# Fitting a minibinder to PqqA binding protein 1

The site on PqqA binding protein 1 posed a problem of mixed chemistry: acidic side chains lay among nonpolar ones. Covering a nonpolar surface is usually favorable, but covering a carboxylate strips away water that must be replaced by other polar partners.

Target sequence: MSFDRNQVPNWRPGYRFQYEPAQKGHVLLYPEGMIKLNDSASLIGGLIDGQRDVAAIISELEQQFPGVPEVADDIEQFMEVARAEHWIVLA

Starting minibinder, 79 residues: SVEAGQLAYRAILFMAYVQDLEAGEPYRYFSRGVRRFPRRALRRAREAGVDPRDREAVLRFFREHLEEFLRIYREERRR

In silico complex, binder last:
Amino acid sequence: MSFDRNQVPNWRPGYRFQYEPAQKGHVLLYPEGMIKLNDSASLIGGLIDGQRDVAAIISELEQQFPGVPEVADDIEQFMEVARAEHWIVLA
Amino acid sequence: SVEAGQLAYRAILFMAYVQDLEAGEPYRYFSRGVRRFPRRALRRAREAGVDPRDREAVLRFFREHLEEFLRIYREERRR
């Protein structure tokens, strides 16, 4: 995958990443509704802050999960899907 | 440790797969090989009577069978 890891992900305006006790997990709240996130999306989404780039997010998770070679690819795939679904913008 | 990192990450992938299946949106965020691992892992957990929605039971199960799940993962990634 030819992904530019220098991009900085941020939630789209009006989207909020939030833990929701009733769902026992994280959600994205937006004006028209709510998206329940699975545990993988919650892990990666919790590092989206509009300040660190994708390379830094990858580095963070590779440190948390040593010896897992697919972490970078999984993060890149999440970013592509989240962008396509209009959850995030990449700058 | 490497073993702890692999166990924790694979448990997260497994739980995500189960959650996607229950929501009707399977495999949205994973490569093809990653999707095959949770499928095989789910079958194995069901055979052992482990509730895939019980995070602590899943983590214990993966820890007890770590080498088996790493082998399944490596096989599925190659495909």
């Amino acid at each position: 995958m030819s992904f530019d890891r220098n991009q900085v992900p941020n939630w789209r305006p009006g989207y909020r990443f939030q833990y929701e006790p009733a769902q026992k997990g994280h959600v994205l709240l937006y004006p028209e509704g709510m998206i329940k996130l699975n545990d993988s999306a919650s892990l990666i989404g919790g590092l989206i802050d509009g300040q660190r780039d994708v390379a830094a997010i990858i580095s963070e998770l590779e440190q948390q999960f040593p010896g897992v070679p697919e972490v970078a690819d999984d993060i890149e795939q999440f970013m592509e899907v989240a962008r396509a679904e209009h959850w995030i913008v990449l700058a | 440790s490497v073993e702890a990192g692999q166990l924790a990450y694979r448990a997260i992938l497994f739980m995500a797969y189960v959650q996607d299946l229950e929501a009707g949106e399977p495999y949205r965020y994973f490569s093809r090989g990653v999707r095959r691992f949770p499928r095989r892992a789910l079958r194995r957990a069901r055979e052992a009577g482990v509730d895939p929605r019980d995070r602590e039971a899943v983590l214990r199960f993966f820890r007890e069978h770590l080498e088996e799940f790493l082998r399944i993962y490596r096989e599925e990634r190659r495909r």

All structures and outcomes here were computed by a predictive model, and real binding may differ. Each design was made from the best one so far, the incumbent, and its mutations were carried forward only if it took the incumbent's place.

## Helix 1 and its polar partners

The first design changed the binder from G to V at position 5, Q to A at position 19 and F to H at position 30. G5 had grazed target F65, P66 and V68. Q19 had rested on target N38 and hydrogen-bonded to D39, while the backbone of F30 had bonded to target Q77.

In the prediction, this variant seemed to bind far less strongly than the incumbent. It could not be placed reliably on the target, so the cause stayed uncertain, although alanine cannot supply glutamine's side-chain hydrogen bonds.

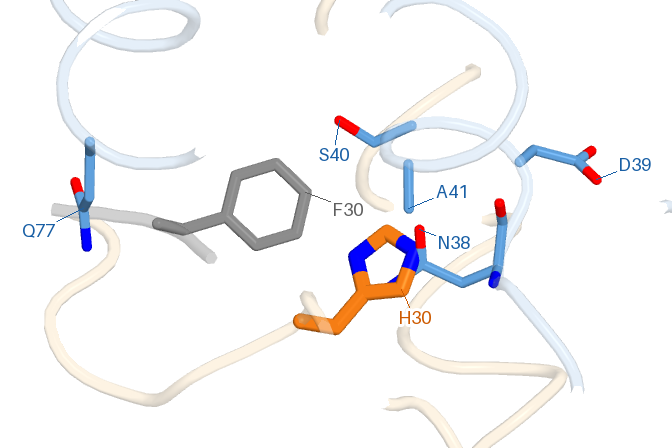
F to H at position 30, overlaid on the earlier pose, with the old side chain gray, the new one orange and target N38, D39, S40, A41 and Q77 blue. These views use one predicted model apiece and draw its polar contacts as dashes; some don't hold up in repeat predictions, and the text doesn't count them.

Next came M to R at position 15 and Q to E at position 19, where both original residues had contacted target D39. With these mutations, predicted binding came out far weaker than for the incumbent. No dependable complex emerged, but glutamate plausibly put a repelling charge beside the target's aspartate.

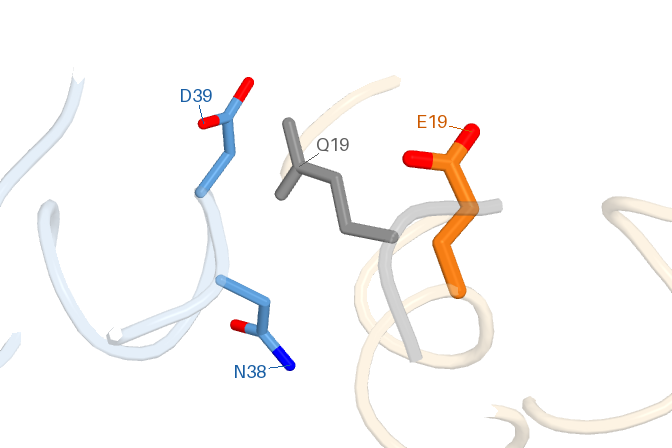
Q to E at position 19, overlaid on the earlier pose beside target N38 and D39.

Another design combined Q to A at position 6, F to Q at position 30 and R to N at position 55. Q6 had hydrogen-bonded to the backbone of target G67, F30 had met target Q77, and R55 had formed a salt bridge with target D39. Built from the incumbent, this variant was the weaker predicted binder. Its placement was uncertain, though shortening binder residues 6 and 55 may have put their partners out of reach.

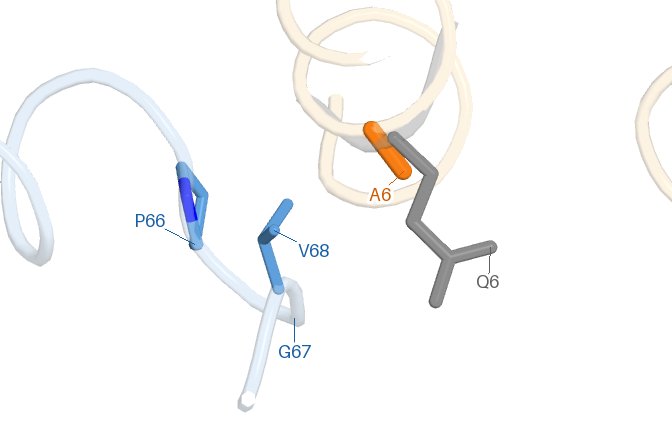
Q to A at position 6, with target P66, G67 and V68.

R to Y at position 10 was paired with D to S at position 20. R10 had formed a salt bridge with target E70, and D20 a hydrogen bond with target N38. According to the prediction, the pair made the binder better at holding the target, and this design became the incumbent.

Y10 lay against target V68 and hydrogen-bonded to E70, while S20 kept the bond to target N38. Binder R32 also gained a salt bridge to target D73. These gains may have outweighed the packing lost by binder Y9 and Y29, but neither mutation could be credited alone.

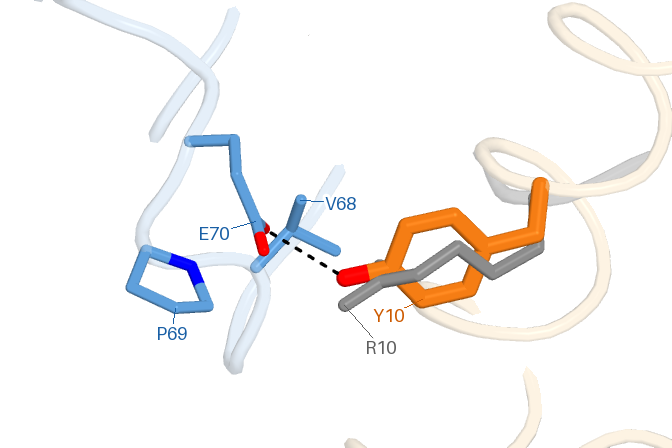
R to Y at position 10, with target V68, P69 and E70.

With Y10 and S20 in place, the binder received G to S at position 5, Q to E at position 19 and F to Y at position 30. G5 had sat near target F65, Q19 had bonded to target D39, and F30 had leaned on target Q77. The modelled variant seemed to bind less strongly than the incumbent.

S5 met target F65 and P66, and the Y30 backbone bonded to target Q77. However, E19 lost its hold on target D39, and binder A8 and I12 lost nonpolar contacts. Glutamate resembles glutamine in shape but lacks its hydrogen-bond donor, which probably mattered here.

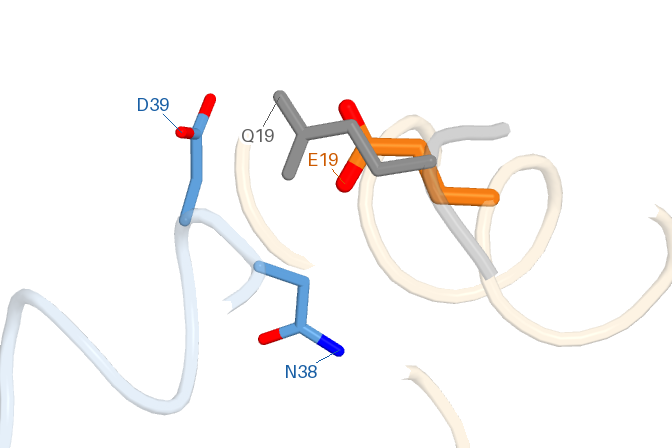
Q to E at position 19, with target N38 and D39.

## Helices 1 and 3 along the target's loops

S to L at position 1 came with R to F at position 77. S1 had only brushed target P66, and R77 target P69 and E70. With these mutations, computed binding came out weaker than for the incumbent. L1 found no lasting partner, F77 pressed against target E70, and binder R32 lost its salt bridge. A phenyl ring was probably a poor neighbor for a carboxylate.

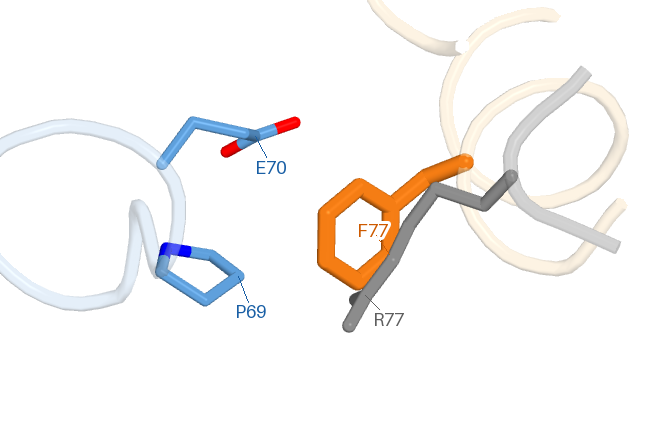
R to F at position 77, with target P69 and E70.

The next mutations were Y to W at position 10, S to H at position 20 and F to S at position 30. Y10 had contacted target V68 and E70, S20 target N38, and F30 target Q77. Relative to the incumbent, this variant was predicted to be much the weaker binder. Without a trustworthy bound structure, contacts could not explain the loss.

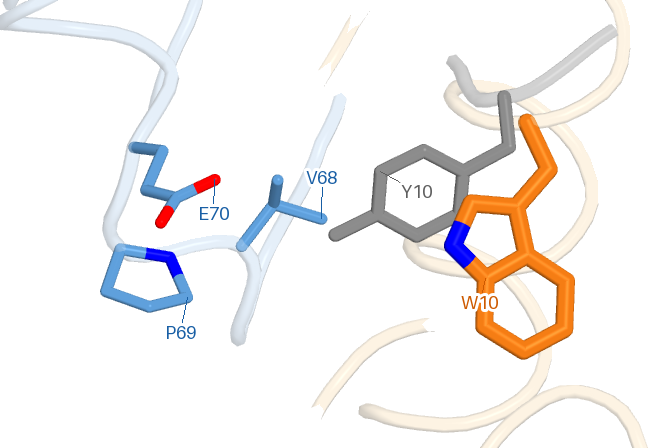
Y to W at position 10, with target V68, P69 and E70.

Y to H at position 10 was then combined with R to H at position 55. Y10 had spanned target V68 and E70, while R55 had engaged target D39 and the backbone of target K24. According to the prediction, the binder became worse at holding the target. Both histidines made only faint contact. At position 55, a shorter and mostly neutral side chain was probably unable to replace the salt bridge.

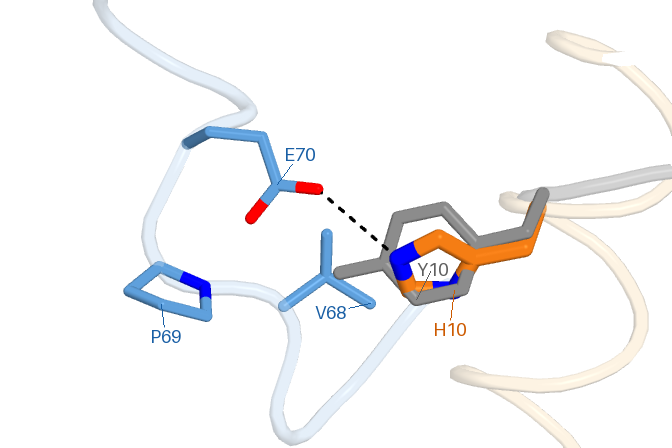
Y to H at position 10, with target V68, P69 and E70.

## The binder's loop and the middle of helix 1

A to Y at position 8 accompanied R to L at position 28. A8 had touched target F65, and R28 had formed a salt bridge with target E85. In the model, the variant seemed to bind less strongly than the incumbent.

Y8 stayed on target F65, and L28 settled among target F78, V81 and W87. Yet the salt bridges from binder positions 28 and 32 disappeared, and binder Y9 and I12 left target L43. The new nonpolar packing apparently did not repay those losses.

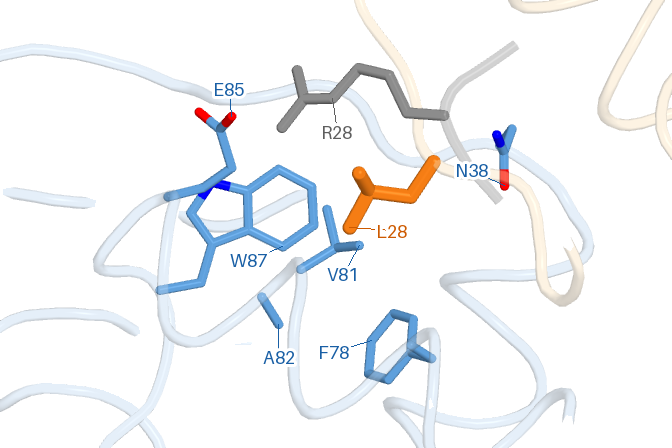
R to L at position 28, with target F78, V81, E85 and W87.

The following design carried I to K at position 12, R to H at position 28 and R to K at position 77. I12 had nestled among target D39, S40, L43 and F65, R28 had paired with target E85, and R77 had skimmed target P69 and E70. With these mutations, predicted binding came out far weaker than for the incumbent.

K12 retained only target L43, H28 had no stable partner, and K77 rested on target E70. Putting a charge against nonpolar surface at position 12 was one likely cost, and losing the salt bridge at position 28 was another.

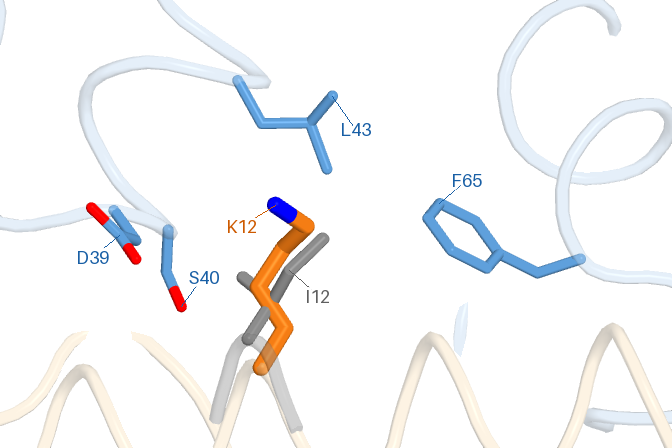
I to K at position 12, with target D39, S40, L43 and F65.

V to M at position 2, R to E at position 28 and S to V at position 31 came together. V2 had grazed target P66 and G67, R28 had paired with target E85, and S31 had touched target E70. Made from the incumbent, this variant was the weaker predicted binder. M2 reached target G67, but E28 and V31 made little contact. Reversing the charge near target E85 probably loosened the binder's loop.

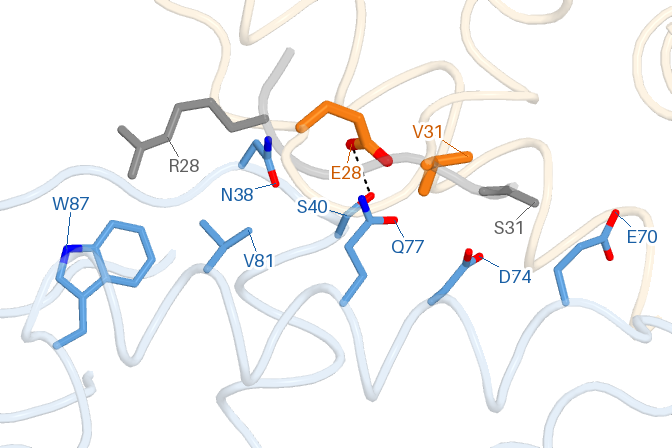
R to E at position 28 and S to V at position 31, with target N38, E70, D74 and Q77.

S to W at position 1 and S to F at position 31 replaced serines that had lain near target P66 and against target E70, respectively. According to the prediction, they made the binder far worse at holding the target. No reliable arrangement was found, so crowding by the large rings remained a guess.

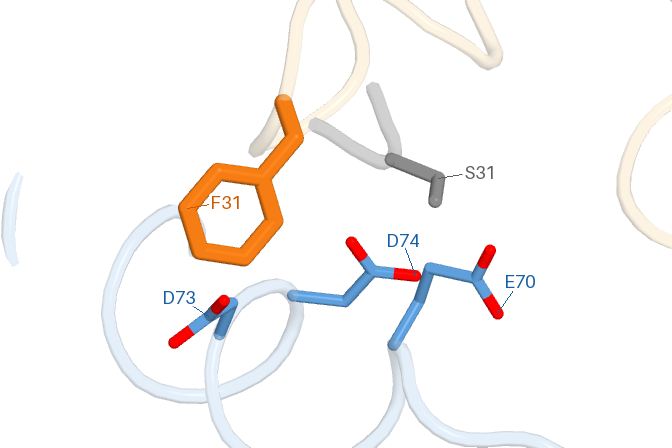
S to F at position 31, overlaid on the earlier pose beside target E70, D73 and D74.

Next were S to M at position 1, I to R at position 12 and R to Y at position 55. S1 had brushed target P66, I12 had covered the patch around target L43 and F65, and R55 had held target K24 and D39. The modelled variant seemed to bind far less strongly than the incumbent.

M1 stayed peripheral. R12 kept target L43 and bonded to the backbone of target D39, but left target S40 and F65, while Y55 disengaged. A new hydrogen bond was probably little compensation for lost packing and charge pairing.

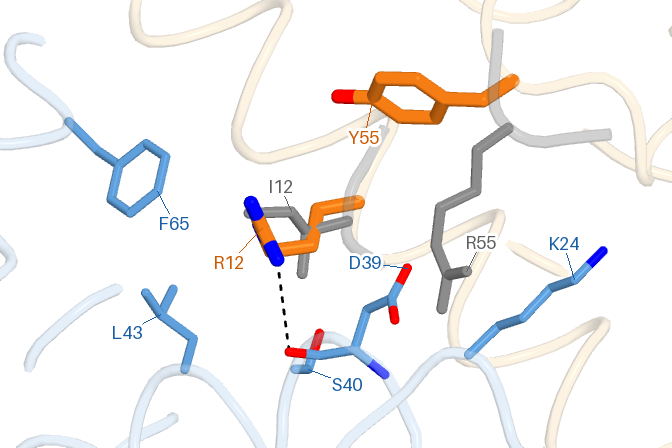
I to R at position 12 and R to Y at position 55, with target K24, D39, S40, L43 and F65.

L to F at position 13 was paired with S to N at position 31. L13 had lightly touched target S40 and D74, and S31 had rested on target E70. With this pair, computed binding came out weaker than for the incumbent. F13 met target S40 and D74 more fully, but N31 made little contact and binder A8 and I12 left target F65. The larger ring may have shifted the helix.

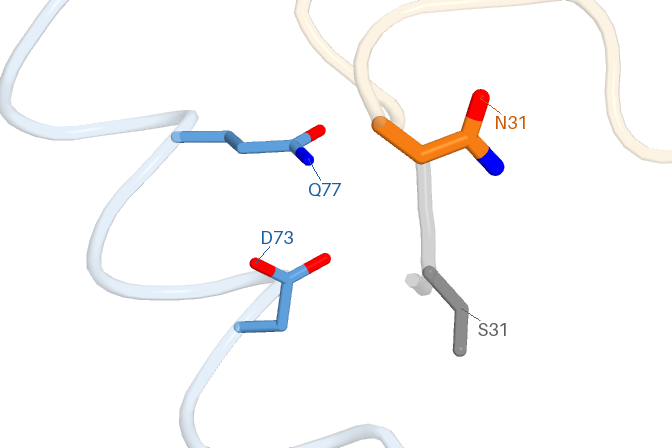
S to N at position 31, with the old binder overlaid on the new pose beside target D73 and Q77.

## The face of helix 1 and its surroundings

Another design brought Y to L at position 10, S to D at position 20 and Y to S at position 27. Y10 had contacted target V68 and E70, S20 had bonded to target N38, and Y27 had lacked a regular target partner. Built from the incumbent, this variant was by far the stronger predicted binder, and it took over.

D20 bonded to target N38, S27 just reached it, and L10 made no persistent contact. Elsewhere, binder Y29 gained target A41, and binder Y73 exchanged target E70 for V68 and the backbone of P69. The benefit may therefore have been indirect, since the mutated residues' own contacts did not explain it.

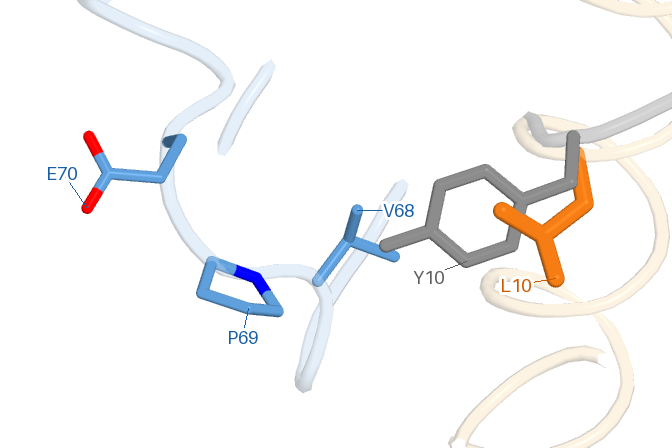
Y to L at position 10, with target V68, P69 and E70.

The binder, now carrying L10, D20 and S27, received A to G at position 16, P to N at position 38 and A to V at position 41. A16 had lain against target N38 and S40, while the other two, in binder helix 2, had no sustained target contact. According to the prediction, the binder became better at holding the target, and this design became the incumbent.

G16 only skimmed target N38 and D39, and the helix 2 residues stayed disengaged, so contacts offered no explanation. Removing a methyl group may have eased the fit, or replacing proline may have relaxed helix 2.

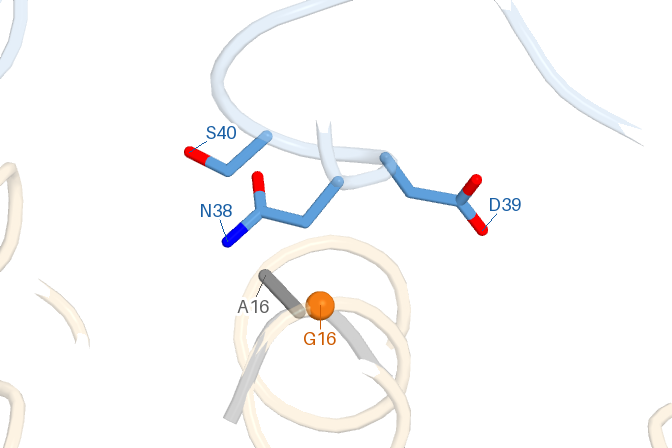
A to G at position 16, with target N38, D39 and S40.

I to S at position 12 and R to N at position 77 followed. In this incumbent, I12 had covered target D39, S40 and L43, and R77 had touched target E70 and formed a salt bridge with D74. In the prediction, the variant seemed to bind far less strongly. S12 scarcely reached its neighbors, and N77 kept only target E70, suggesting that both lost bulk and lost charge contributed.

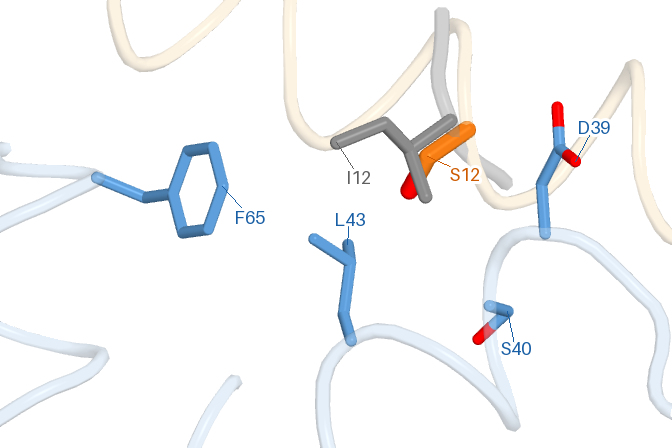
I to S at position 12, with target D39, S40, L43 and F65.

G to A at position 5 was combined with M to R at position 15. G5 had grazed target Q64, F65 and V68, and M15 target D39. With these mutations, predicted binding came out about equal to the incumbent's, and they were not kept.

A5 met target F65 and P66, and R15 formed a salt bridge with target D39, but packing lost by binder R28 and Y29 may have offset these gains. The tolerance of R15 here suggested that E19 had been the larger problem in the second design.

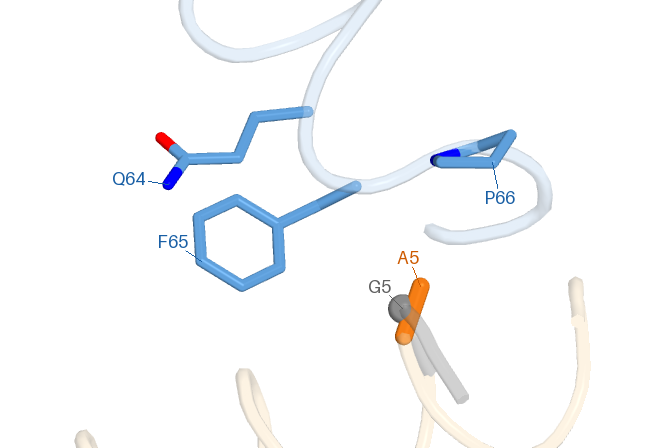
G to A at position 5, with target Q64, F65 and P66.

## The whole interface

The best design was the one that introduced G16, N38 and V41 into the binder while inheriting L10 and S27, with position 20 back at its original aspartate. Its interface was modelled confidently, and it was predicted to bind far more strongly than the start.

Final sequence: SVEAGQLAYLAILFMGYVQDLEAGEPSRYFSRGVRRFNRRVLRRAREAGVDPRDREAVLRFFREHLEEFLRIYREERRR

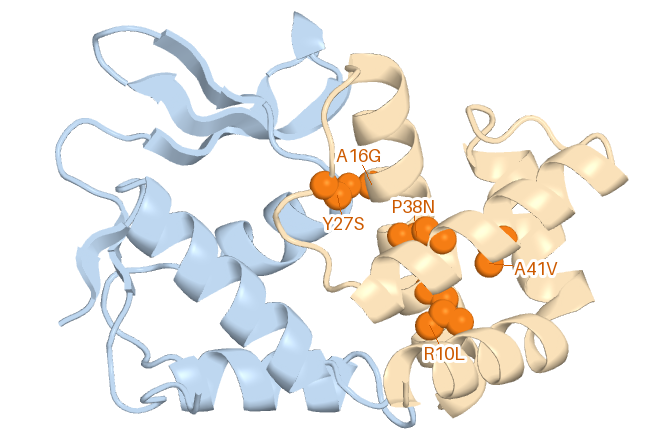
The final complex, with the target pale blue, the binder pale orange and side chains that differ from the start as orange spheres.

The predictions favored a nonpolar center ringed by polar partners. Binder I12 covered target L43, and binder Y9, never mutated, lay across target L43, F65, V68 and V71 while bonding to D74. Neutral amides suited binder positions 6 and 19, facing the target's G67 backbone and D39, and aspartate or serine at position 20 served target N38. Arginines at binder positions 28, 55 and 77 paired with target E85, D39 and D74, respectively, while binder Y29 and Y73 added aromatic packing. Positions 10 and 16 needed little direct contact.

The predictions disfavored designs with a charged or small polar residue at binder position 12, an acid or alanine at 19, or replacements for those arginines or the loop's F30 and S31. Because mutations always came in groups, these preferences remained inferences. Overall, the model favored preserving the central packing and surrounding salt bridges over adding contacts at their expense.